Researcher: The starting design is a nanobody against a bacterial UPF0033 domain-containing protein. How does it sit?

Target: MKVDRELDLRGEVCPFTFVKSKLIIEQMNIGEVLKVILDYYPSVENVPKSMKEEYQEVLAVKQIGENLWEVYIRKAR

Starting nanobody: QVQLQESGGGLVQAGGSLRLSCAASGNTSSIGYMGWYRQAPGKEREFVAGIFGGSTYYADSVKGRFTISRDNAKNTVYLQMNSLKPEDTAVYYCAAIPRGEVEEYWGQGTQVTVSS

Predicted structure:
């Protein structure tokens, strides 16, 4: 999967995790993919939820290690 | 650059109220997020309340007692703190994130002390 922008949010907790994700995806072009790296479990639910509420496309949520996740979001609007 | 100046802190008895203000100056037309954080002695800085677009967010420990609001014309965010508890004692910091950025700007903080 091609990634157009990466956002490393390790060490961040809610609300910064989804706030920063929204601020970055707002600057991206429709069709581009944002990868978000998270190490805070509640954000693994909250970031995808907040992106869907903004009508963006959540492509994948992958656990890649202990307390480490990647979330892939395509800018749809 | 954005500069943030907090005000409104002080000493208050438990059960009392305070209203904090955070005025933003500099390149304020691009600010997307504003919020409040606090740090008690010996503890890590923690989220209190934030405002982004038309939505507000609260830490569970303050929900129902604190209210965040924003005056865009004055580039100012407020924190109304009601039913204060000794556990609310901390230095309160204002934070702002311009649109398209990931790094936040911080104020210098204002002390809130709640006596029992």
């Amino acid at each position: 999967m091609k990634v157009d922008r990466e956002l490393d949010l390790r060490g961040e907790v809610c609300p910064f995790t989804f706030v920063k994700s929204k601020l970055i995806i707002e600057q991206m072009n429709i069709g581009e993919v944002l990868k978000v790296i998270l190490d805070y479990y509640p954000s693994v639910e909250n970031v995808p939820k907040s992106m869907k509420e903004e009508y963006q496309e959540v492509l994948a949520v992958k656990q890649i290690g202990e307390n480490l996740w990647e979330v892939y979001i395509r800018k749809a609007r | 650059q954005v500069q943030l100046q907090e005000s409104g802190g002080g000493l208050v008895q438990a059960g009392g109220s305070l209203r904090l203000s955070c005025a933003a100056s500099g390149n304020t037309s691009s600010i997307g997020y504003m919020g409040w954080y606090r740090q008690a002695p010996g503890k890590e800085r923690e989220f209190v309340a934030g405002i982004f677009g038309g939505s507000t967010y609260y830490a569970d420990s303050v929900k129902g007692r604190f209210t965040i609001s924003r005056d865009n014309a004055k580039n100012t965010v407020y924190l109304q703190m009601n039913s204060l508890k000794p556990e609310d004692t901390a230095v309160y910091y204002c934070a702002a994130i311009p649109r398209g950025e990931v790094e936040e700007y911080w104020g210098q903080g204002t002390q809130v002390t709640v006596s029992s």

Modeller: Every structure and binding outcome here is computed, not measured. Numbering runs sequentially along each chain, without an antibody scheme. The nanobody covers a helical stretch of the target. Its Tyr33, Tyr37, Ile97, Glu104 and Trp106 surround target Phe16, while its Phe47 meets Pro15 and its Phe52 lies against Lys22 and Leu23. Binder Glu104 and Arg99 form salt bridges with target Lys20 and Glu26, respectively.

Researcher: The first round changes binder phenylalanine 52 to serine, isoleucine 97 to threonine and glutamate 104 to leucine. What happens?

Modeller: Besides the contacts just described, Ile97 touches target Lys20 and Leu23. The combination is predicted to impair binding severely, and no reliable pose emerges. Losing hydrophobic surface and a salt bridge could both matter, but their effects cannot be separated.

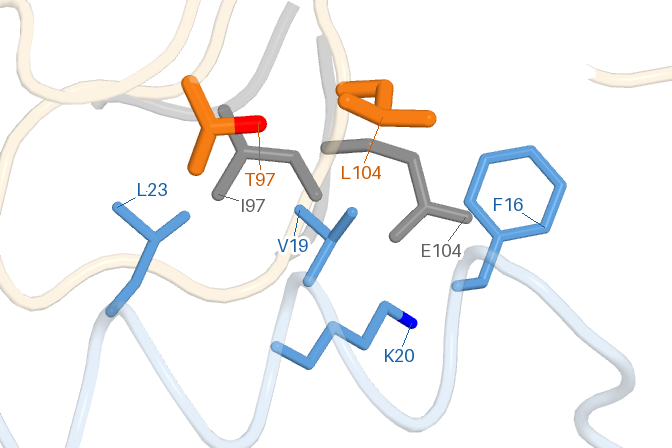
Isoleucine 97 to threonine and glutamate 104 to leucine near target Phe16, Val19, Lys20 and Leu23, with old side chains gray, new ones orange and target residues blue. The close-ups each come from a single predicted structure, whose polar contacts are dashed; the description keeps to bonds found in a majority of the models.

Researcher: What about proline 98 to leucine, glutamate 101 to methionine and valine 102 to glutamine?

Modeller: Pro98 and Glu101 graze target Leu23, while Val102 rests against target Leu7 and Ile24. Affinity is expected to fall. Gln102 retains Leu7 and a backbone hydrogen bond to Lys20 but loses Ile24, which Met101 only brushes. A polar side chain may suit that hydrophobic patch poorly, though no substitution is isolated.

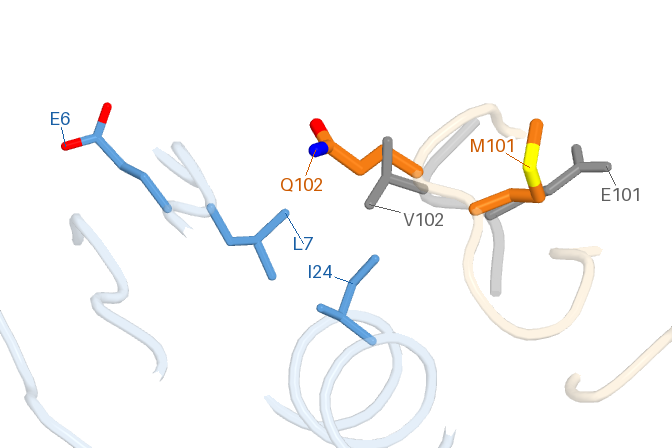
Valine 102 to glutamine and glutamate 101 to methionine near target Glu6, Leu7 and Ile24.

Researcher: And alanine 95 to leucine?

Modeller: Ala95 has no steady target contact. Leucine is predicted to impair binding in this background. The pose becomes uncertain, so the contacts offer no explanation.

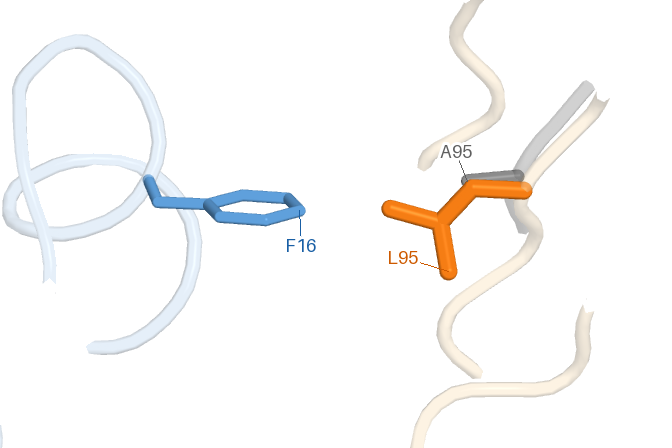
Alanine 95 to leucine near target Phe16.

Researcher: Arg99 pairs with target Glu26. What does arginine 99 to histidine do?

Modeller: Predicted binding is essentially unchanged. His99 hydrogen-bonds to Glu26 and leans on target Leu23, which may compensate for the salt bridge. The starting design remains the running best.

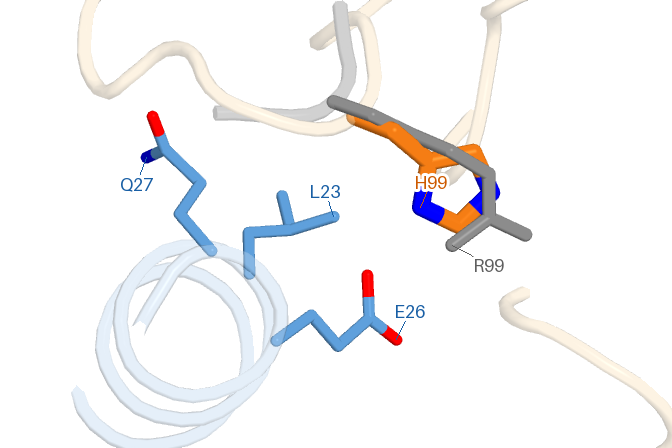
Arginine 99 to histidine near target Leu23, Glu26 and Gln27.

Researcher: How does isoleucine 97 to glutamine fare?

Modeller: Ile97 sits among target Phe16, Lys20 and Leu23. This substitution is expected to reduce affinity sharply, leaving no dependable pose. A polar amide is probably a poor match for those rings and carbon chains.

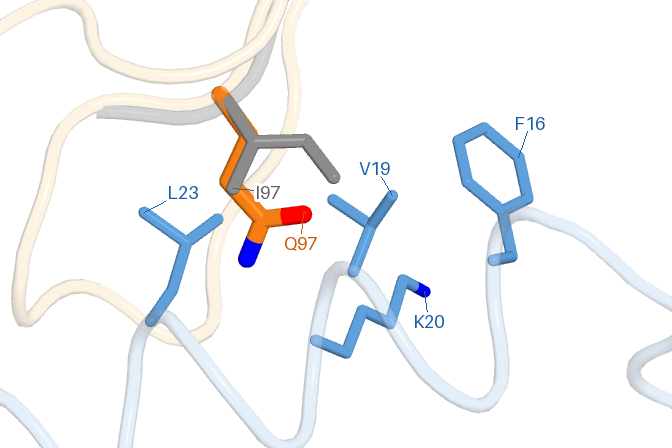
Isoleucine 97 to glutamine, overlaid on the earlier pose, near target Phe16, Val19, Lys20 and Leu23.

Researcher: Suppose we combine phenylalanine 52 to isoleucine, alanine 95 to leucine and proline 98 to phenylalanine?

Modeller: Phe52 covers target Lys22 and Leu23, Ala95 makes no lasting contact, and Pro98 skims Leu23. Together the substitutions are predicted to improve binding, and all enter the running best. Ile52 and Phe98 preserve their predecessors' contacts, and Leu95 reaches target Phe16. Binder Gly100 gains a backbone hydrogen bond with target Leu23, while binder Val102 loses its own to Lys20. Leu95 was unfavorable alone, so any benefit from it seems to depend on its companions.

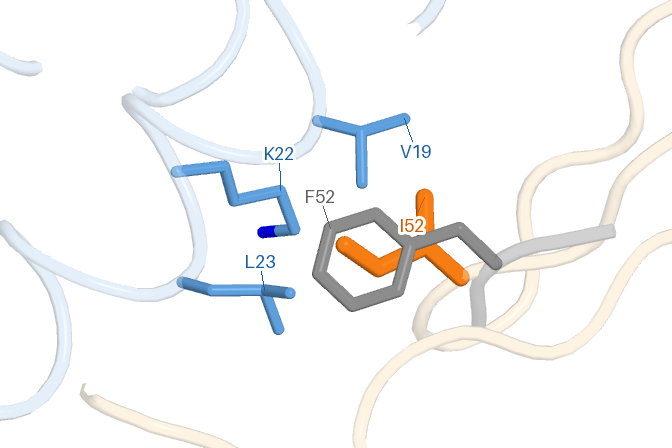
Phenylalanine 52 to isoleucine near target Val19, Lys22 and Leu23.

Researcher: From there, what about phenylalanine 98 to leucine?

Modeller: Phe98 only brushes target Leu23. Expected affinity stays about level, and phenylalanine is retained. Leucine makes the same light contact, suggesting that a ring is not essential.

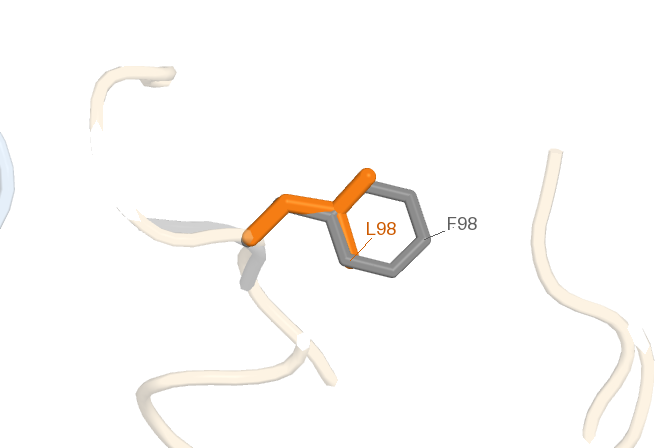
Phenylalanine 98 to leucine, with no target residue close enough to draw.

Researcher: And isoleucine 97 to arginine, amid target Phe16, Lys20 and Leu23?

Modeller: That is predicted to impair binding greatly, with no trustworthy pose. Arginine would bring positive charge beside Lys20 and, like glutamine, put a polar group in a largely hydrophobic site.

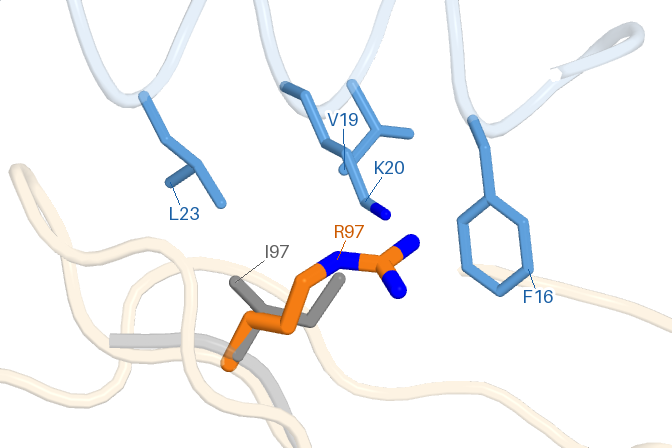
Isoleucine 97 to arginine, overlaid on the earlier pose, near target Phe16, Val19, Lys20 and Leu23.

Researcher: What comes of glutamate 101 to tryptophan?

Modeller: Glu101 lightly touches target Leu23 and Ile24. The substitution is expected to reduce affinity. Trp101 finds no steady partner, binder Gly100 loses its hydrogen bond, and binder Glu104 leaves target Phe16. The bulky ring may rearrange CDR3.

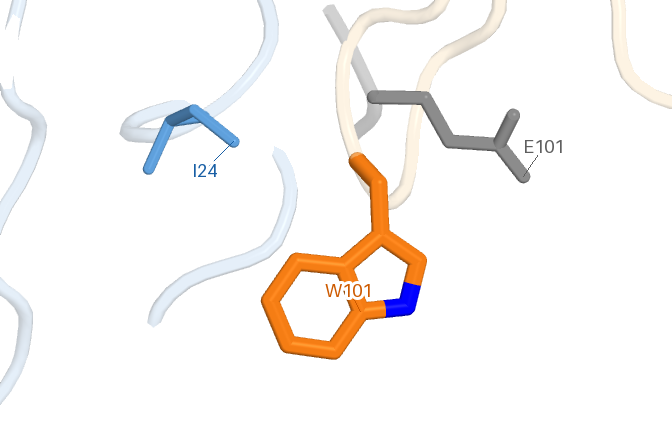
Glutamate 101 to tryptophan near target Ile24.

Researcher: In CDR2, Tyr57 lies against target Phe18. What about tyrosine 57 to proline?

Modeller: Proline is predicted to improve binding and joins the running best. It has no stable target contact itself, but binder Ile52 now reaches target Val19. Proline's restricted backbone may help seat the loop.

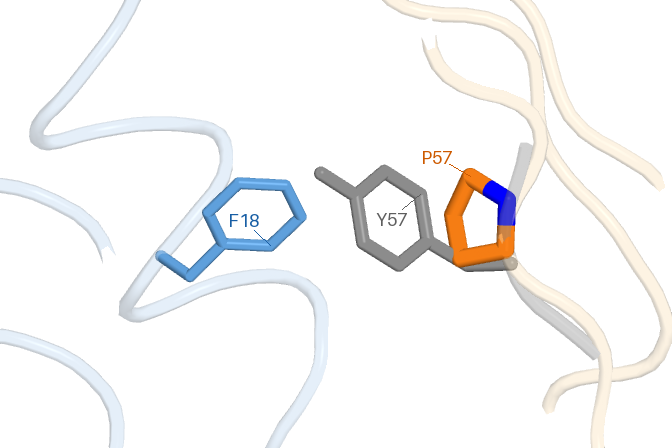
Tyrosine 57 to proline near target Phe18.

Researcher: How about tyrosine 33 to glutamate?

Modeller: Tyr33 now rests on target Val19. A large drop in affinity is expected, and the pose is unresolved. Removing the ring probably costs packing, and a charge suits valine poorly.

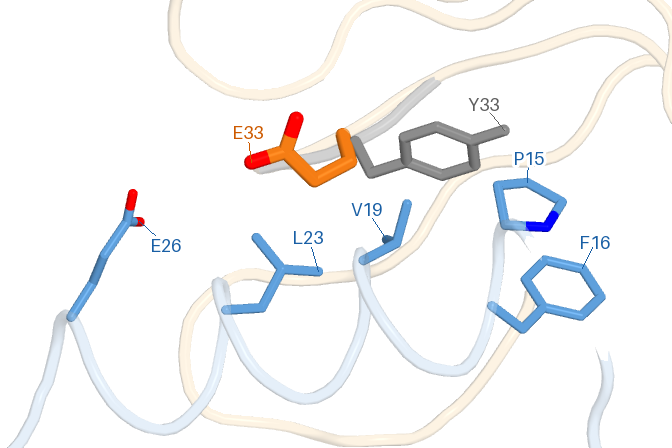
Tyrosine 33 to glutamate, overlaid on the earlier pose, near target Pro15, Phe16, Val19, Leu23 and Glu26.

Researcher: And tyrosine 33 to isoleucine, at that same Val19 contact?

Modeller: This too is predicted to impair binding severely, with no reliable pose. Hydrophobicity alone appears insufficient, so tyrosine's reach, flat ring or hydroxyl may matter.

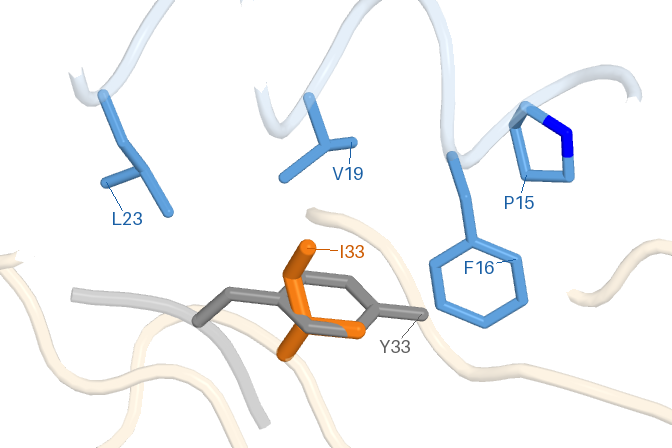
Tyrosine 33 to isoleucine near target Pro15, Phe16, Val19 and Leu23.

Researcher: What happens with glycine 32 to phenylalanine, glutamate 101 to valine and valine 102 to isoleucine?

Modeller: Gly32 skims target Leu23, Glu101 grazes Leu23 and Ile24, and Val102 nestles against Lys20 and Ile24. The set is expected to reduce affinity greatly. No convincing pose forms. Crowding is plausible, but no single substitution can be blamed.

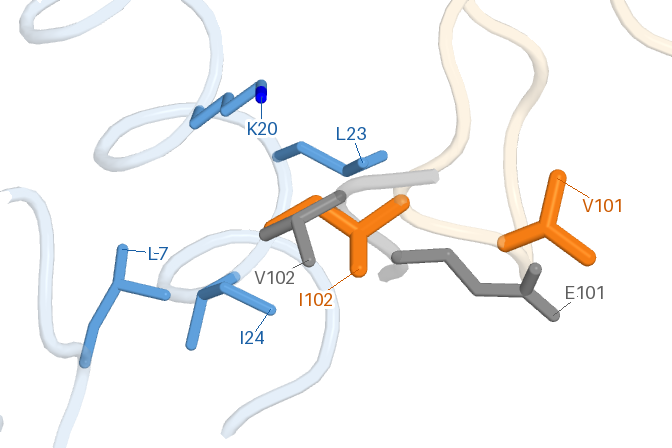
Valine 102 to isoleucine and glutamate 101 to valine near target Leu7, Lys20, Leu23 and Ile24.

Researcher: Phe98 grazes target Leu23. What does phenylalanine 98 to serine do?

Modeller: Serine is predicted to impair binding heavily. The light contact persists, and binder Gly100 even gains a backbone hydrogen bond to target Arg5, so contacts don't explain the loss. A larger side chain may support the loop itself.

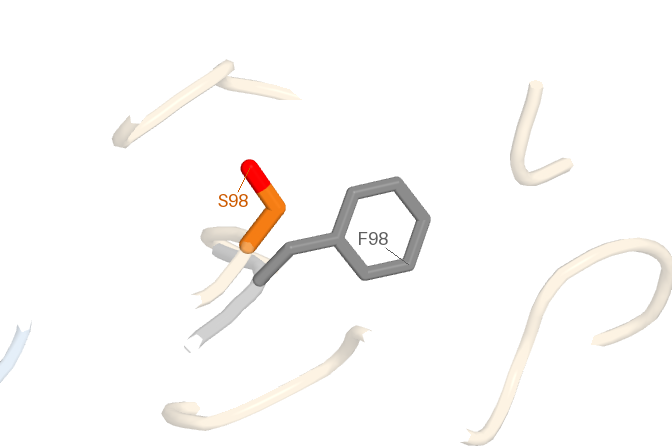
Phenylalanine 98 to serine, with no target residue close enough to draw.

Researcher: And arginine 99 to asparagine?

Modeller: Arg99 by now only brushes target Leu23 and Gln27. The change is expected to reduce affinity. Asparagine brushes the same residues, leaving the cause unclear.

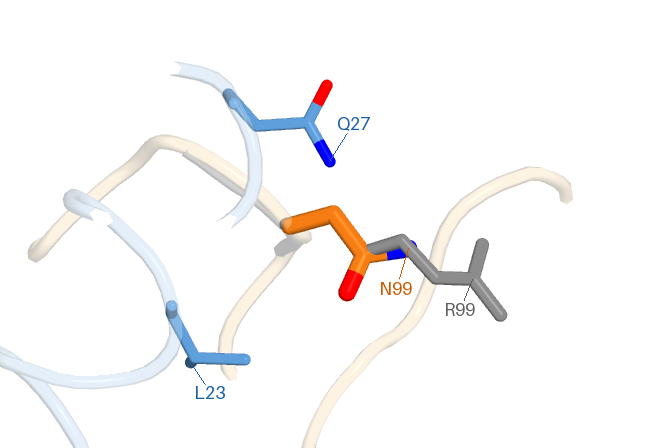
Arginine 99 to asparagine near target Leu23 and Gln27.

Researcher: What about phenylalanine 98 to tyrosine, at the edge of target Leu23?

Modeller: Tyrosine is expected to enhance affinity and enters the running best. Its contact is just as slight, so the hydroxyl may act indirectly, perhaps by favoring a useful loop shape.

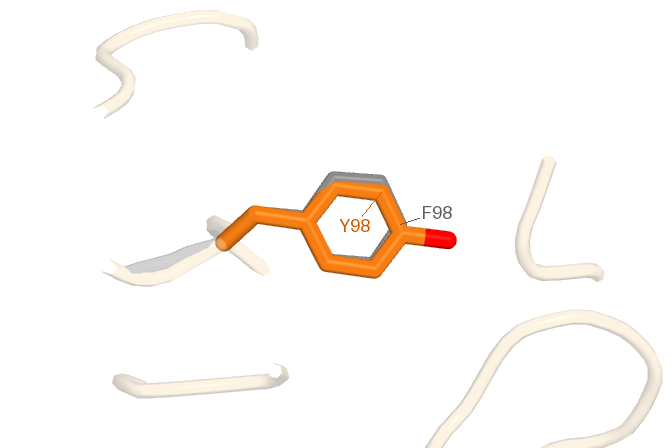
Phenylalanine 98 to tyrosine, with no target residue close enough to draw.

Researcher: How do tyrosine 98 to tryptophan, glycine 100 to proline and valine 102 to glycine fare together?

Modeller: Tyr98 skims target Leu23, Gly100 hydrogen-bonds to that residue's backbone, and Val102 meets target Lys20 and Ile24. They are predicted to impair binding drastically, without a settled pose. Proline lacks a backbone NH and glycine removes valine's packing surface, so either could contribute, as could tryptophan's bulk.

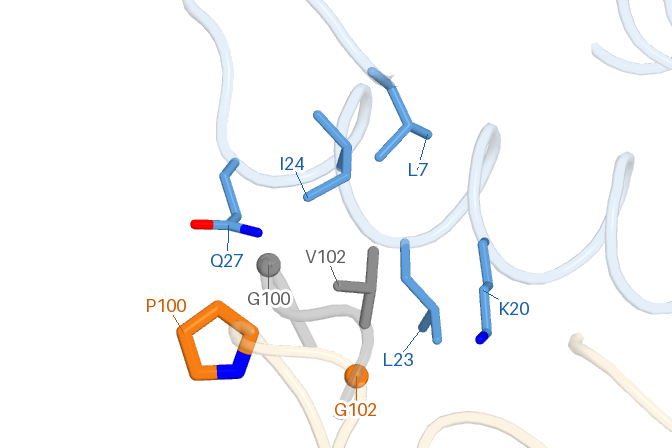
Glycine 100 to proline and valine 102 to glycine near target Leu7, Lys20, Leu23, Ile24 and Gln27.

Researcher: And glycine 32 to serine, isoleucine 52 to asparagine and glutamate 104 to tyrosine?

Modeller: Gly32 grazes target Leu23, and Ile52 covers Val19, Lys22 and Leu23. Glu104 touches target Phe16 and pairs with Lys20, though it lies near the like-charged Glu12. Expected affinity falls steeply, and no pose is dependable. Lost hydrophobic cover and the missing salt bridge are plausible causes, neither isolated.

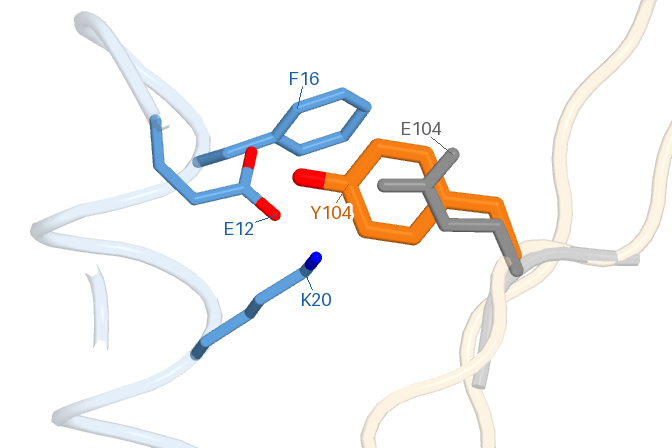
Glutamate 104 to tyrosine, overlaid on the earlier pose, near target Glu12, Phe16 and Lys20.

Researcher: Which design is best overall?

Modeller: The one carrying Ile52, Pro57, Leu95 and Tyr98. It is predicted to bind far better than the start, with a confidently modelled interface.

Final nanobody: QVQLQESGGGLVQAGGSLRLSCAASGNTSSIGYMGWYRQAPGKEREFVAGIIGGSTPYADSVKGRFTISRDNAKNTVYLQMNSLKPEDTAVYYCLAIYRGEVEEYWGQGTQVTVSS

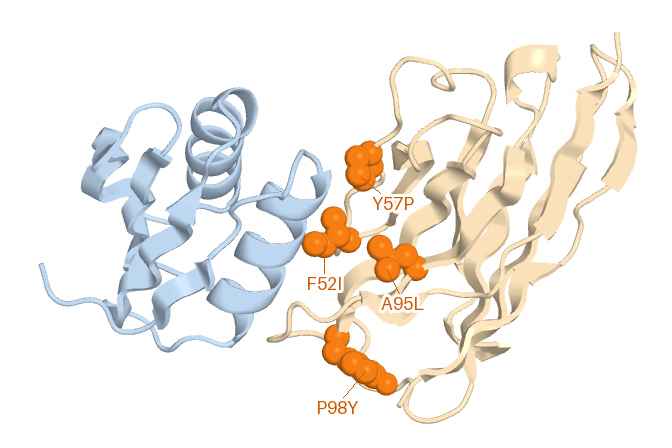
The final complex, with the target pale blue, the binder pale orange and side chains that differ from the start as orange spheres.

Researcher: So what does this target want from a binder?

Modeller: The predictions favor hydrophobic cover over its helical face. Binder Tyr37, Leu95, Ile97 and Trp106 enclose target Phe16, and binder Phe47 meets Pro15. Binder Tyr33 and Ile52 cover target Val19, with Ile52 and Ile97 also flanking Leu23. The favored design keeps Gly100's backbone hydrogen bond, Val102 against target Ile24 and Glu104 paired with target Lys20, although those binder positions were only varied in combinations. At the margins, the predictions favor proline at 57 and tyrosine at 98. They argue against polar or charged residues at 97, glutamate or isoleucine at 33, serine at 98, asparagine at 99 and tryptophan at 101.